Mutations in a nanobody against a YlxR domain-containing protein

The target is the YlxR domain-containing protein from Peptococcus, possibly one domain of it: MSKKVPVRTCLACGEKFPKRDLMRIVRTPEGDFHLDPSGKMQGRGAYLCKQSTCLANSVLRKRLQASFKTSVDDDQFAHLLEEVSAYVDQQ
The binder is a nanobody, and the starting design, which serves as the first reference, is: QVQLQESGGGLVQPGGSLRLSCAASGRAAGRYNFSWFRQAPGKEREFVAVALRRGYGPFYADSVQGRFTVSRDDAKNTVYLQMNSLKPEDTAVYYCAIRLYPNFDLDTFYWGQGTQVTVSS

Co-folded model of the target and the binder:
């Protein structure tokens, strides 16, 4: 029997991808949002694909708030966008 | 190593417009996301806008959405903030900034010196 490859849904586009092809976003206990490249940060996670259209998707902030059941202010969201875009550029 | 210099601030009436510029030294413009922040007297510095590189699109604070436009000219190493429909609450020193990512320390910024914007009748 072969093991199934872990699959997750992109928060922005709603499509499914192998987990390894996605970026994990975590809300820390302090309420901040960060990219989790190692997958080892504690907290609830959500996943985002690396496509530029998903990073620029106008619904991303709303989807993030729904997924984590909390408001996301301008600074928190801007910080996350900068973190994610820098990570993608390094790949 | 990167130096940032803002310009274009001044005194303007409510409803008026200003265009801020941020000139970057070296080859910074194509390599970094550029942010605009502002600080009003007695308040903490707050986010205004970010010009993400590679066409990922800009992001704006809710308080300026639809009134401000950030753009970048990577060939000139310059970032712009077009501010329209200005309000007295937009009065602040405006800073251009680059977020640095050494060892995943995402709170480190390289800041310009700032340019004063005053919106008053």
């Amino acid at each position: 029997m072969s093991k199934k490859v872990p699959v997750r849904t992109c928060l922005a586009c709603g499509e499914k991808f192998p987990k390894r092809d996605l970026m994990r976003i975590v809300r820390t206990p302090e309420g901040d949002f960060h990219l989790d490249p190692s997958g080892k940060m504690q907290g609830r996670g959500a996943y985002l694909c690396k496509q530029s259209t998903c990073l620029a998707n106008s619904v991303l902030r709303k989807r993030l708030q729904a997924s984590f059941k909390t408001s996301v202010d301008d600074d928190q969201f801007a910080h996350l966008l900068e973190e994610v875009s820098a990570y993608v550029d390094q790949q | 190593q990167v130096q940032l210099q803002e310009s274009g601030g001044g005194l303007v009436q409510p409803g008026g417009s200003l265009r801020l510029s941020c000139a970057a030294s070296g080859r910074a413009a194509g390599r970094y996301n550029f942010s605009w922040f502002r600080q009003a007297p007695g308040k903490e510095r707050e986010f205004v806008a970010v010009a993400l590189r590679r066409g990922y699109g800009p992001f704006y604070a809710d308080s300026v959405q639809g009134r401000f436009t950030v753009s970048r000219d990577d060939a000139k190493n310059t970032v712009y903030l077009q501010m329209n429909s200005l309000k007295p609450e937009d009065t602040a020193v405006y800073y251009c900034a680059i977020r640095l990512y050494p060892n995943f320390d995402l709170d480190t910024f390289y800041w310009g010196q700032g340019t004063q914007v005053t919106v008053s009748s």
Nobody has measured affinity for any of these designs; the structures and the outcomes alike are computed predictions.

1. Tyr56 in CDR2 packs on the target's Ser52, Leu55 and Ser85, while Phe104 in CDR3 only grazes its Pro37. Does the variant with Tyr56 to Phe and Phe104 to Lys bind the target less well than the reference? No, it is predicted to bind better, and it becomes the new reference. Phe56 now packs on Leu55, Ser85 and Val88, and Lys104 finds no lasting contact. Losing the tyrosine's hydroxyl may suit the greasy Leu55 and Val88, though the two mutations are not separated.

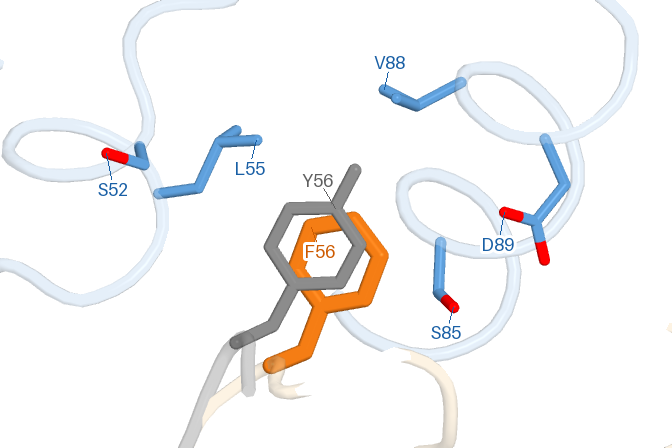
Tyr56 to Phe, with the old side chain in gray, the new one in orange and the target's Ser52, Leu55, Ser85, Val88 and Asp89 in blue. Each close-up shows one of several predicted models, with close polar atoms joined by dashes; the text counts only contacts that most of the models share.

2. Phe56 packs on the target's Leu55, Ser85 and Val88; Pro102 in CDR3 packs on Glu82 and Glu83, and its backbone hydrogen-bonds to His79. Is binding lost with Phe56 to Val and Pro102 to Ala? Yes, predicted binding declines, and the reference stays. Val56 no longer reaches Val88, and Ala102 just brushes Glu83. Both new side chains are smaller, which probably leaves the surface less well covered.

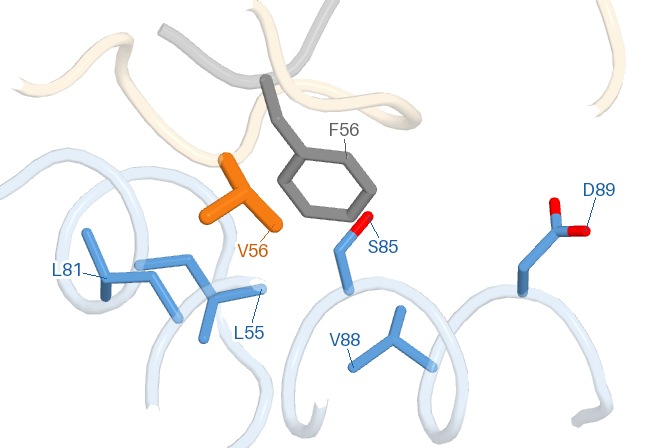
Phe56 to Val beside the target's Leu55, Leu81, Ser85, Val88 and Asp89.

3. Pro102 has the contacts just described, and its neighbor Asn103 lightly touches the target's Glu83, Ala86 and Tyr87. Is binding impaired by Pro102 to Lys and Asn103 to Val? Yes, the model expects weaker binding, so the reference is unchanged. Neither new side chain settles on the target. Asn33 gains a hydrogen bond to Ser85 and Arg99 a salt bridge with Asp75, but these apparently do not make up for the loss.

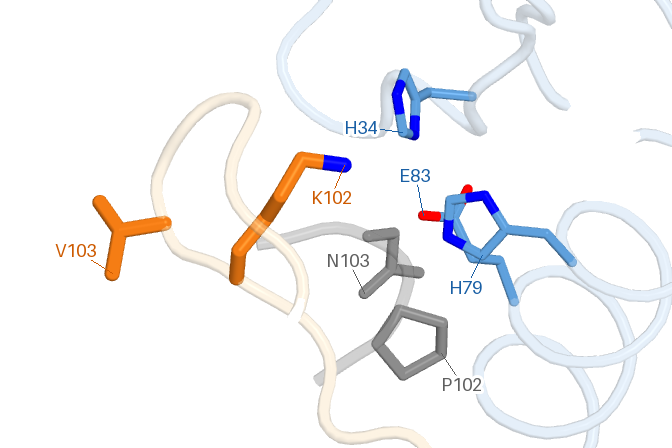
Pro102 to Lys and Asn103 to Val, with the old binder laid onto the new pose, near the target's His34, His79 and Glu83.

4. Arg54 in CDR2 packs on the target's Asp89 and forms a salt bridge with it; Tyr101 and Asp105 in CDR3 have no steady contact. Would Arg54 to Asn, Tyr101 to Ile and Asp105 to Ile together be a step backward for this binder? Yes, a large one by prediction, and the reference holds. The model cannot place this variant reliably, so there are no new contacts to read, and the cause stays open among the three.

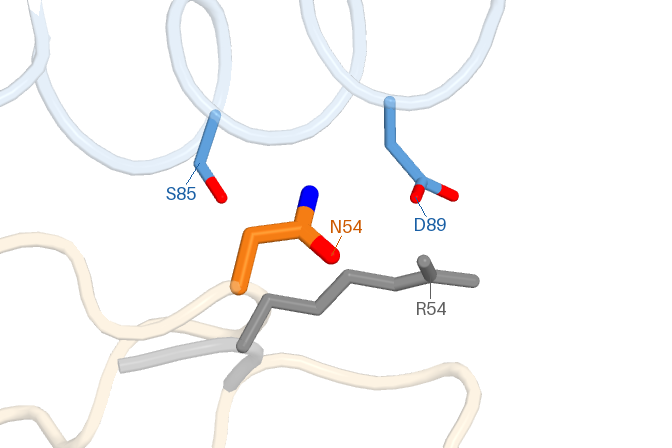
Arg54 to Asn near the target's Ser85 and Asp89.

5. Asn33 in CDR1 packs on the target's Glu82, and Asn103 makes its light contacts with Glu83, Ala86 and Tyr87. Does the variant with Asn33 to Leu and Asn103 to Ala bind less well than the reference? Yes, less well, according to the prediction; the reference remains. Leu33 still packs on Glu82, but Ala103 touches nothing steadily. The pose shifts, costing Pro102 its packing and Asp107 a hydrogen bond to His79. A greasy leucine is probably a poor match for charged Glu82.

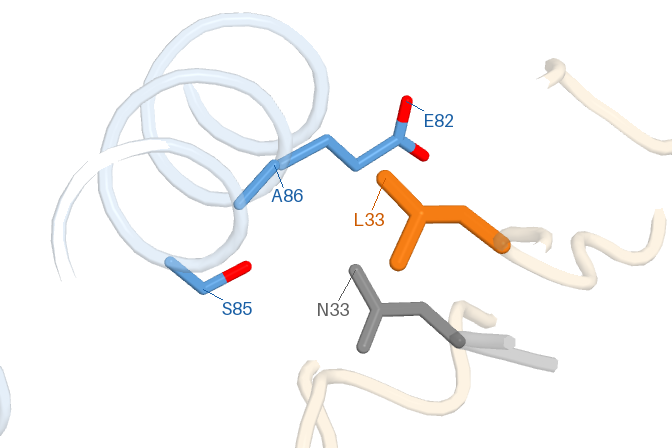
Asn33 to Leu near the target's Glu82, Ser85 and Ala86.

6. Leu52 in CDR2 packs on the target's Leu81. Ser35 in CDR1 and Phe109 in CDR3 make slight contact with Glu82, and Asn103 has its light touches. Is binding lost with Ser35 to His, Leu52 to His, Asn103 to Arg and Phe109 to Asp? Yes, predicted binding falls heavily, and the reference stands. No trustworthy pose emerges. One plausible weakness is His52, more polar than the leucine that met Leu81, but four mutations came together.

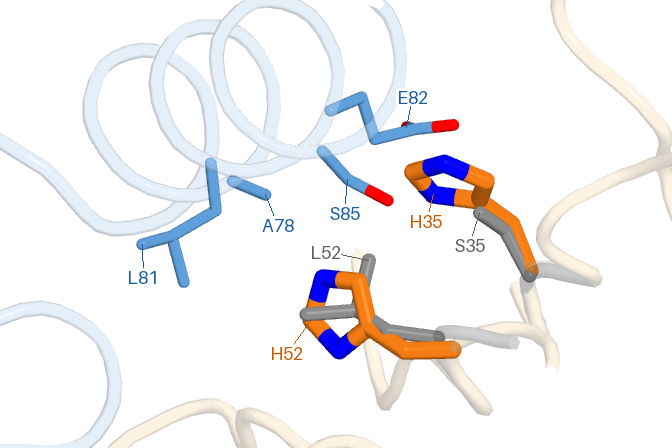
Ser35 to His and Leu52 to His, the variant laid onto the earlier design's pose, near the target's Ala78, Leu81, Glu82 and Ser85.

7. Phe59 in CDR2 packs on the target's Arg61, Asp74, Phe77, Ala78 and Leu81. Arg53 packs on and forms a salt bridge with Asp89, Arg99 in CDR3 does the same with Glu82 and also packs on His79, and Pro102 keeps its contacts. Is binding impaired by Arg53 to Asn, Phe59 to Val, Arg99 to Thr and Pro102 to Tyr? Yes, severely, in the model's estimate; the reference is kept. The binding pose is too uncertain to interpret. Valine is much smaller than phenylalanine and probably cannot cover so broad a patch.

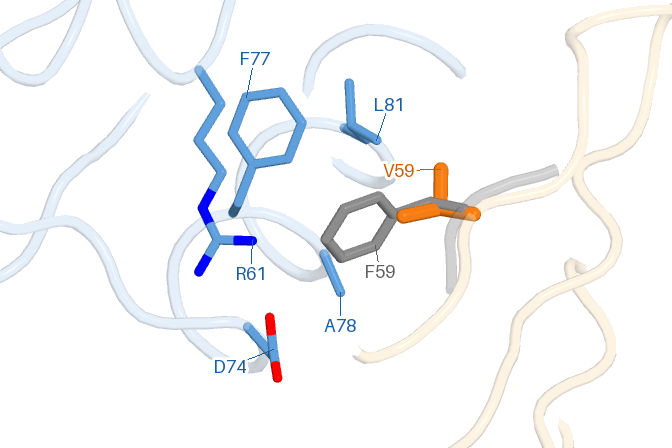
Phe59 to Val, the variant laid onto the earlier design's pose, near the target's Arg61, Asp74, Phe77, Ala78 and Leu81.

8. Asn33 packs on the target's Glu82, and Leu52 on its Leu81. Would Asn33 to Tyr and Leu52 to Lys be a step backward? Yes, binding is predicted to worsen greatly, and the reference does not change. The modelled complex has no dependable arrangement. Lys52 puts a charge where a greasy side chain met Leu81, which may contribute, as may the far bulkier Tyr33.

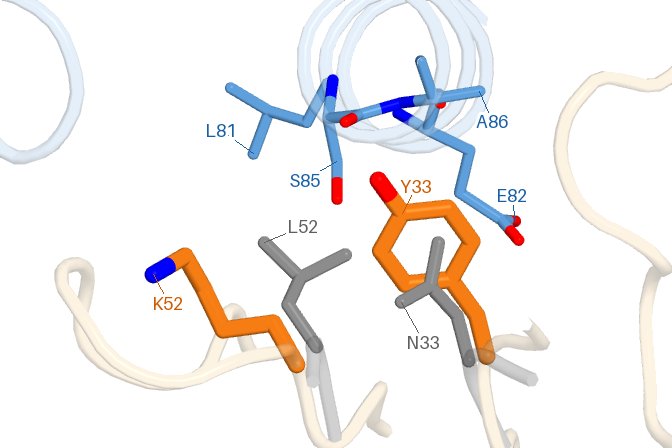
Asn33 to Tyr and Leu52 to Lys, the variant laid onto the earlier design's pose, near the target's Leu81, Glu82, Ser85 and Ala86.

9. Arg99 holds the target's Glu82 by a salt bridge and packs on His79. Asn33 packs on Glu82 too, while Val50 in CDR2 and Phe109 only skim it. Does the variant with Asn33 to His, Val50 to Tyr, Arg99 to Ser and Phe109 to Tyr bind less well than the reference? Yes, far less well by prediction, so the reference stays put. Its contacts cannot be read with confidence. Ser99 has no positive charge to offer Glu82, a likely part of the loss.

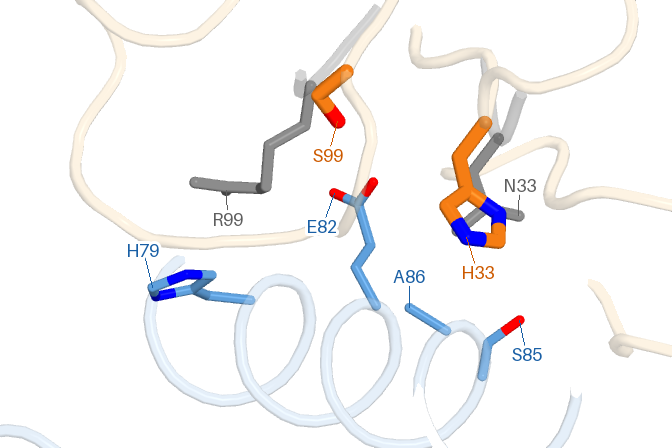
Asn33 to His and Arg99 to Ser, the variant laid onto the earlier design's pose, near the target's His79, Glu82, Ser85 and Ala86.

10. Arg54 pairs with the target's Asp89, Phe56 packs on Leu55, Ser85 and Val88, and Pro102 sits against Glu82 and Glu83. Is binding lost with Arg54 to Asn, Phe56 to Lys and Pro102 to Ala? Yes, a steep decline is predicted, and the reference persists. The model commits to no clear pose. A charged lysine probably suits Leu55 and Val88 poorly, though the mutations are not tested apart.

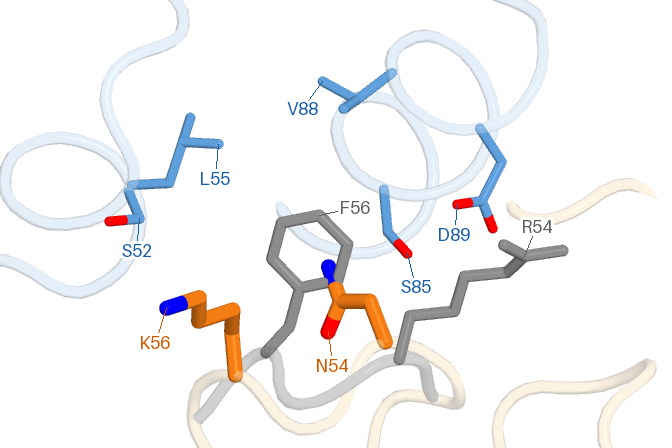
Arg54 to Asn and Phe56 to Lys, the variant laid onto the earlier design's pose, near the target's Ser52, Leu55, Ser85, Val88 and Asp89.

11. Leu52 packs on the target's Leu81, Pro102 and Asn103 keep their contacts, and Asp107 in CDR3 hydrogen-bonds to His79. Is binding impaired by Leu52 to Gln, Pro102 to Ile, Asn103 to Asp and Asp107 to Glu? Yes, badly, the prediction says, and the reference carries on. How this variant would sit is unresolved. Polar Gln52 against Leu81 is one possible fault among four.

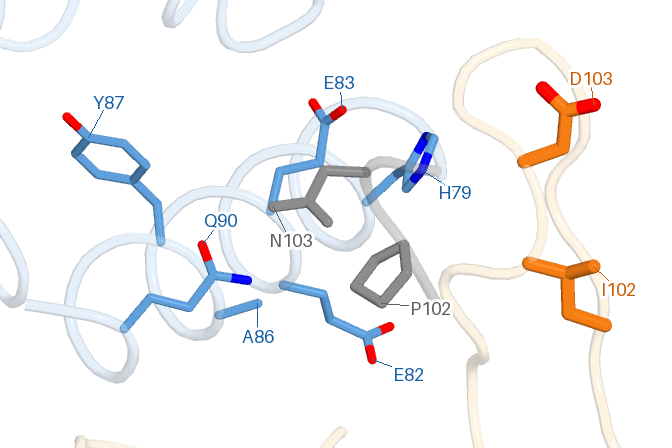
Pro102 to Ile and Asn103 to Asp, the variant laid onto the earlier design's pose, near the target's His79, Glu82, Glu83, Ala86, Tyr87 and Gln90.

12. Val50 lightly touches the target's Glu82, Arg99 forms its salt bridge there, and Pro102 packs alongside. Would Val50 to Arg, Arg99 to Lys and Pro102 to Arg be a step backward? Yes, a big one in the model's view, and the reference remains in place. No firm pose results. Since all three new residues are positive beside acidic Glu82, charge alone does not explain the loss; bulk at position 50 may.

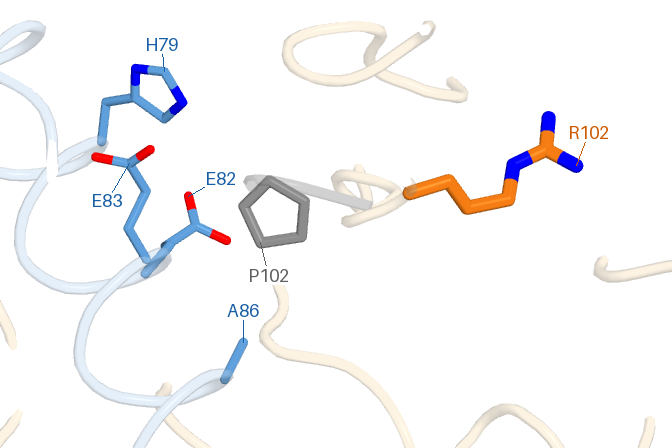
Pro102 to Arg, the variant laid onto the earlier design's pose, near the target's His79, Glu82, Glu83 and Ala86.

13. Asn33 packs on the target's Glu82, and Arg54 packs on and forms a salt bridge with Asp89. Does the variant with Asn33 to Gln and Arg54 to Tyr bind less well than the reference? Yes, less well, the model predicts, leaving the reference as it was. Gln33 hydrogen-bonds to Ser85 and to the backbone of Glu82, and Tyr54 packs on Asp89 without a salt bridge. Arg99 and Pro102 lose packing. With gains and losses mixed, the contacts do not settle the reason.

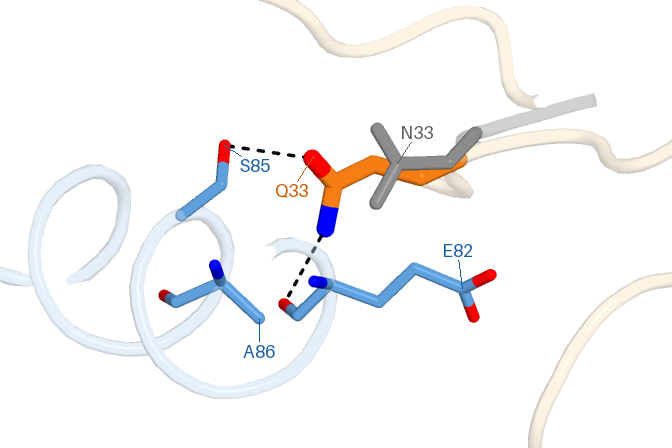
Asn33 to Gln near the target's Glu82, Ser85 and Ala86.

14. Arg54 again pairs with the target's Asp89, Tyr101 has no steady contact, and Phe109 skims Glu82. Is binding lost with Arg54 to Asn, Tyr101 to Ile and Phe109 to Glu? No, predicted binding improves, and this variant becomes the reference. Asn54 hydrogen-bonds to Asp89, while Ile101 and Glu109 touch nothing steadily. Asn33 gains hydrogen bonds to Ser85 and the backbone of Glu82, and Ser35 gains one to Glu82. This added polar bonding may outweigh the packing that Arg99 and Pro102 lose.

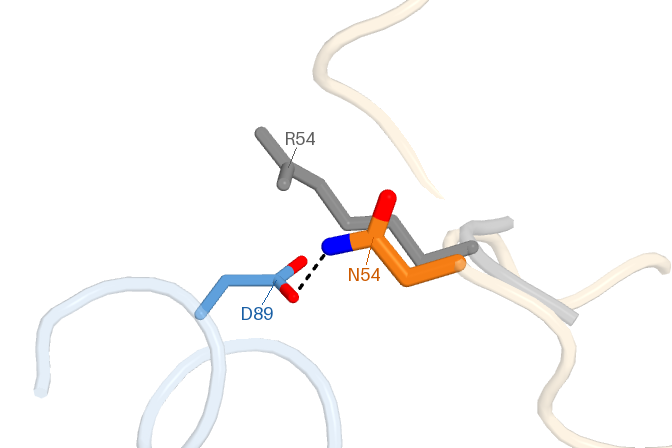
Arg54 to Asn near the target's Asp89.

15. In the new reference, Ser35 hydrogen-bonds to the target's Glu82, Leu52 packs on Leu81 and Glu82, Phe56 on Leu55, Ser85 and Val88, and Leu100 in CDR3 on Glu82 and Glu83. Is binding impaired by Ser35 to Tyr, Leu52 to Val, Phe56 to Ile and Leu100 to Arg? Yes, strongly, by prediction; the reference is retained. Ile56 packs well and Tyr35 keeps the hydrogen bond, but Val52 and Arg100 hardly make contact. The pose shifts, and Phe47 loses Asp75. Bulky Tyr35 may force that shift.

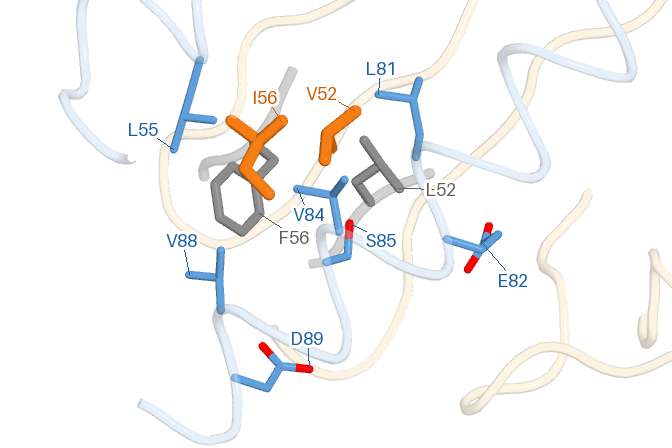
Leu52 to Val and Phe56 to Ile near the target's Leu55, Leu81, Glu82, Val84, Ser85, Val88 and Asp89.

16. Arg53 packs on and forms a salt bridge with the target's Asp89, Leu100 packs on Glu82 and Glu83, and Asp107 and Thr108 have no steady contact. Would Arg53 to Gln, Leu100 to Glu, Asp107 to Gly and Thr108 to Pro be a step backward? No, a step forward by prediction, and this variant is the new reference. Gln53 scarcely meets Asp89, and the other three make no steady contact. Ile101 now packs on Ala86 and Lys104 on Tyr87, but several hydrogen bonds disappear, so the contacts do not explain the gain.

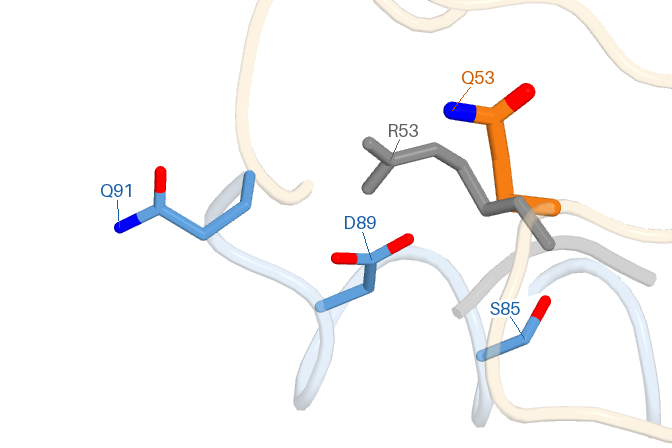
Arg53 to Gln near the target's Ser85, Asp89 and Gln91.

17. Leu52 packs on the target's Leu81 and Glu82, and Phe56 on Leu55, Ser85 and Val88. Does the variant with Leu52 to Glu and Phe56 to Thr bind less well than the reference? Yes, much less well in the prediction, and the reference is not replaced. The computed pose is unreliable. Glu52 would bring a negative charge towards Glu82, a likely source of repulsion, and Thr56 lacks the aromatic ring.

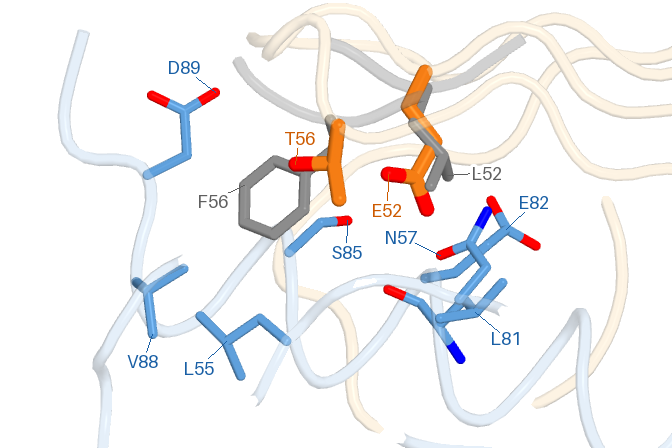
Leu52 to Glu and Phe56 to Thr, the variant laid onto the earlier design's pose, near the target's Leu55, Asn57, Leu81, Glu82, Ser85, Val88 and Asp89.

18. Beside Phe56, the backbones of Gly57 and Pro58 hydrogen-bond to the target's Asn57, and in CDR3 Leu106 packs on His79, Glu82 and Glu83. Is binding lost with Phe56 to Gly, Gly57 to Pro, Pro58 to Ile and Leu106 to Lys? Yes, a sharp decline is expected, so the reference endures. The placement is too vague to yield contacts. Gly56 has no side chain to fill the aromatic ring's place, a probable contributor.

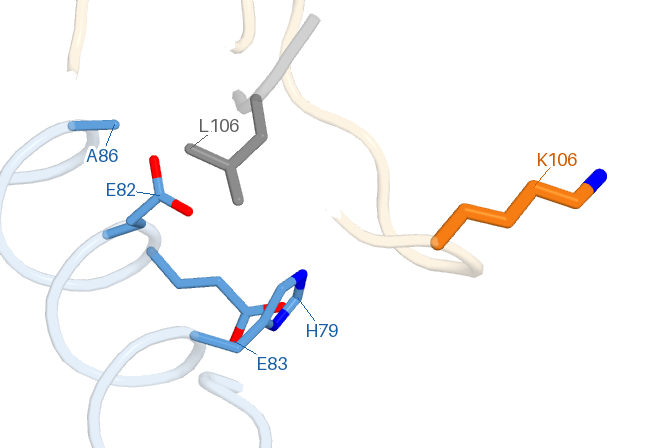
Leu106 to Lys, the variant laid onto the earlier design's pose, near the target's His79, Glu82, Glu83 and Ala86.

19. Phe56 packs on the target's Leu55, Ser85 and Val88, and Lys104 on Tyr87 and Gln90. Is binding impaired by Phe56 to Arg and Lys104 to Gly? Yes, greatly, the model predicts, and the reference is unchanged. Arg56 forms a salt bridge with Asp89 and still packs on Ser85 and Val88, but loses Leu55; Gly104 barely makes contact. The new salt bridge apparently cannot repay the lost aromatic and lysine packing.

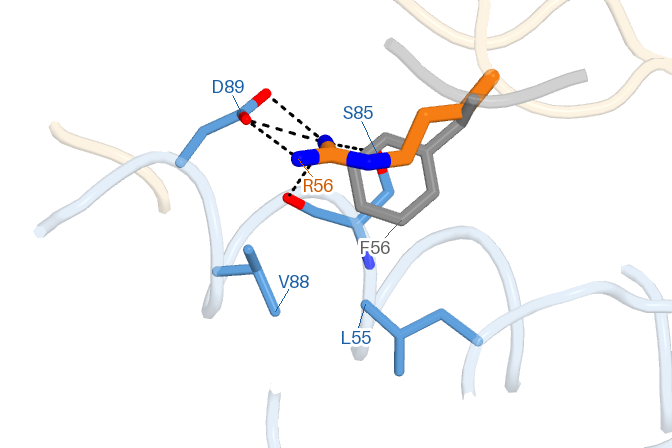
Phe56 to Arg near the target's Leu55, Ser85, Val88 and Asp89.

The best design overall is the variant from trial 16, predicted to bind far better than the starting design: QVQLQESGGGLVQPGGSLRLSCAASGRAAGRYNFSWFRQAPGKEREFVAVALQNGFGPFYADSVQGRFTVSRDDAKNTVYLQMNSLKPEDTAVYYCAIREIPNKDLGPEYWGQGTQVTVSS

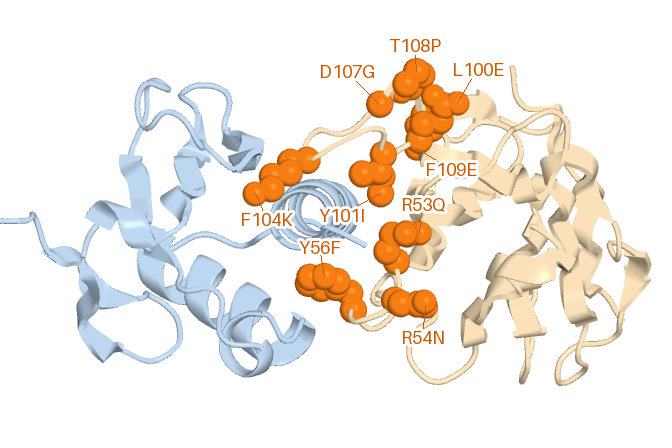
The whole final complex, with the target in pale blue, the binder in pale orange and the side chains that differ from the start as orange spheres.

What does this target want from a binder? The predictions favor greasy side chains from CDR2 set against its helices. Position 56 favors phenylalanine, over Leu55, Ser85 and Val88; smaller, polar or charged replacements all fare worse, though always alongside other mutations. Leucine at 52 meets Leu81 and Glu82, and no substitute tried there succeeds. Phe59 covers a broad patch around Phe77 and Leu81, and its one replacement, valine, sits in a failed group.

The acidic residues call for polar or positive partners. Asn33 and Arg99 both engage Glu82, and every group that changes either one loses. At Asp89, arginines are not essential: the best design has Gln53 and Asn54, though asparagine at 54 also appears in failed groups. In CDR3, Leu106 and Lys104 provide useful packing in the final model. Glutamate is tolerated at 100 and 109, where it makes no steady contact when introduced.

The predictions advise against charge or lost bulk at 52 and 56, and against large side chains at 33, 35 and 50. Because no mutation was tried alone, these remain leanings rather than proven rules.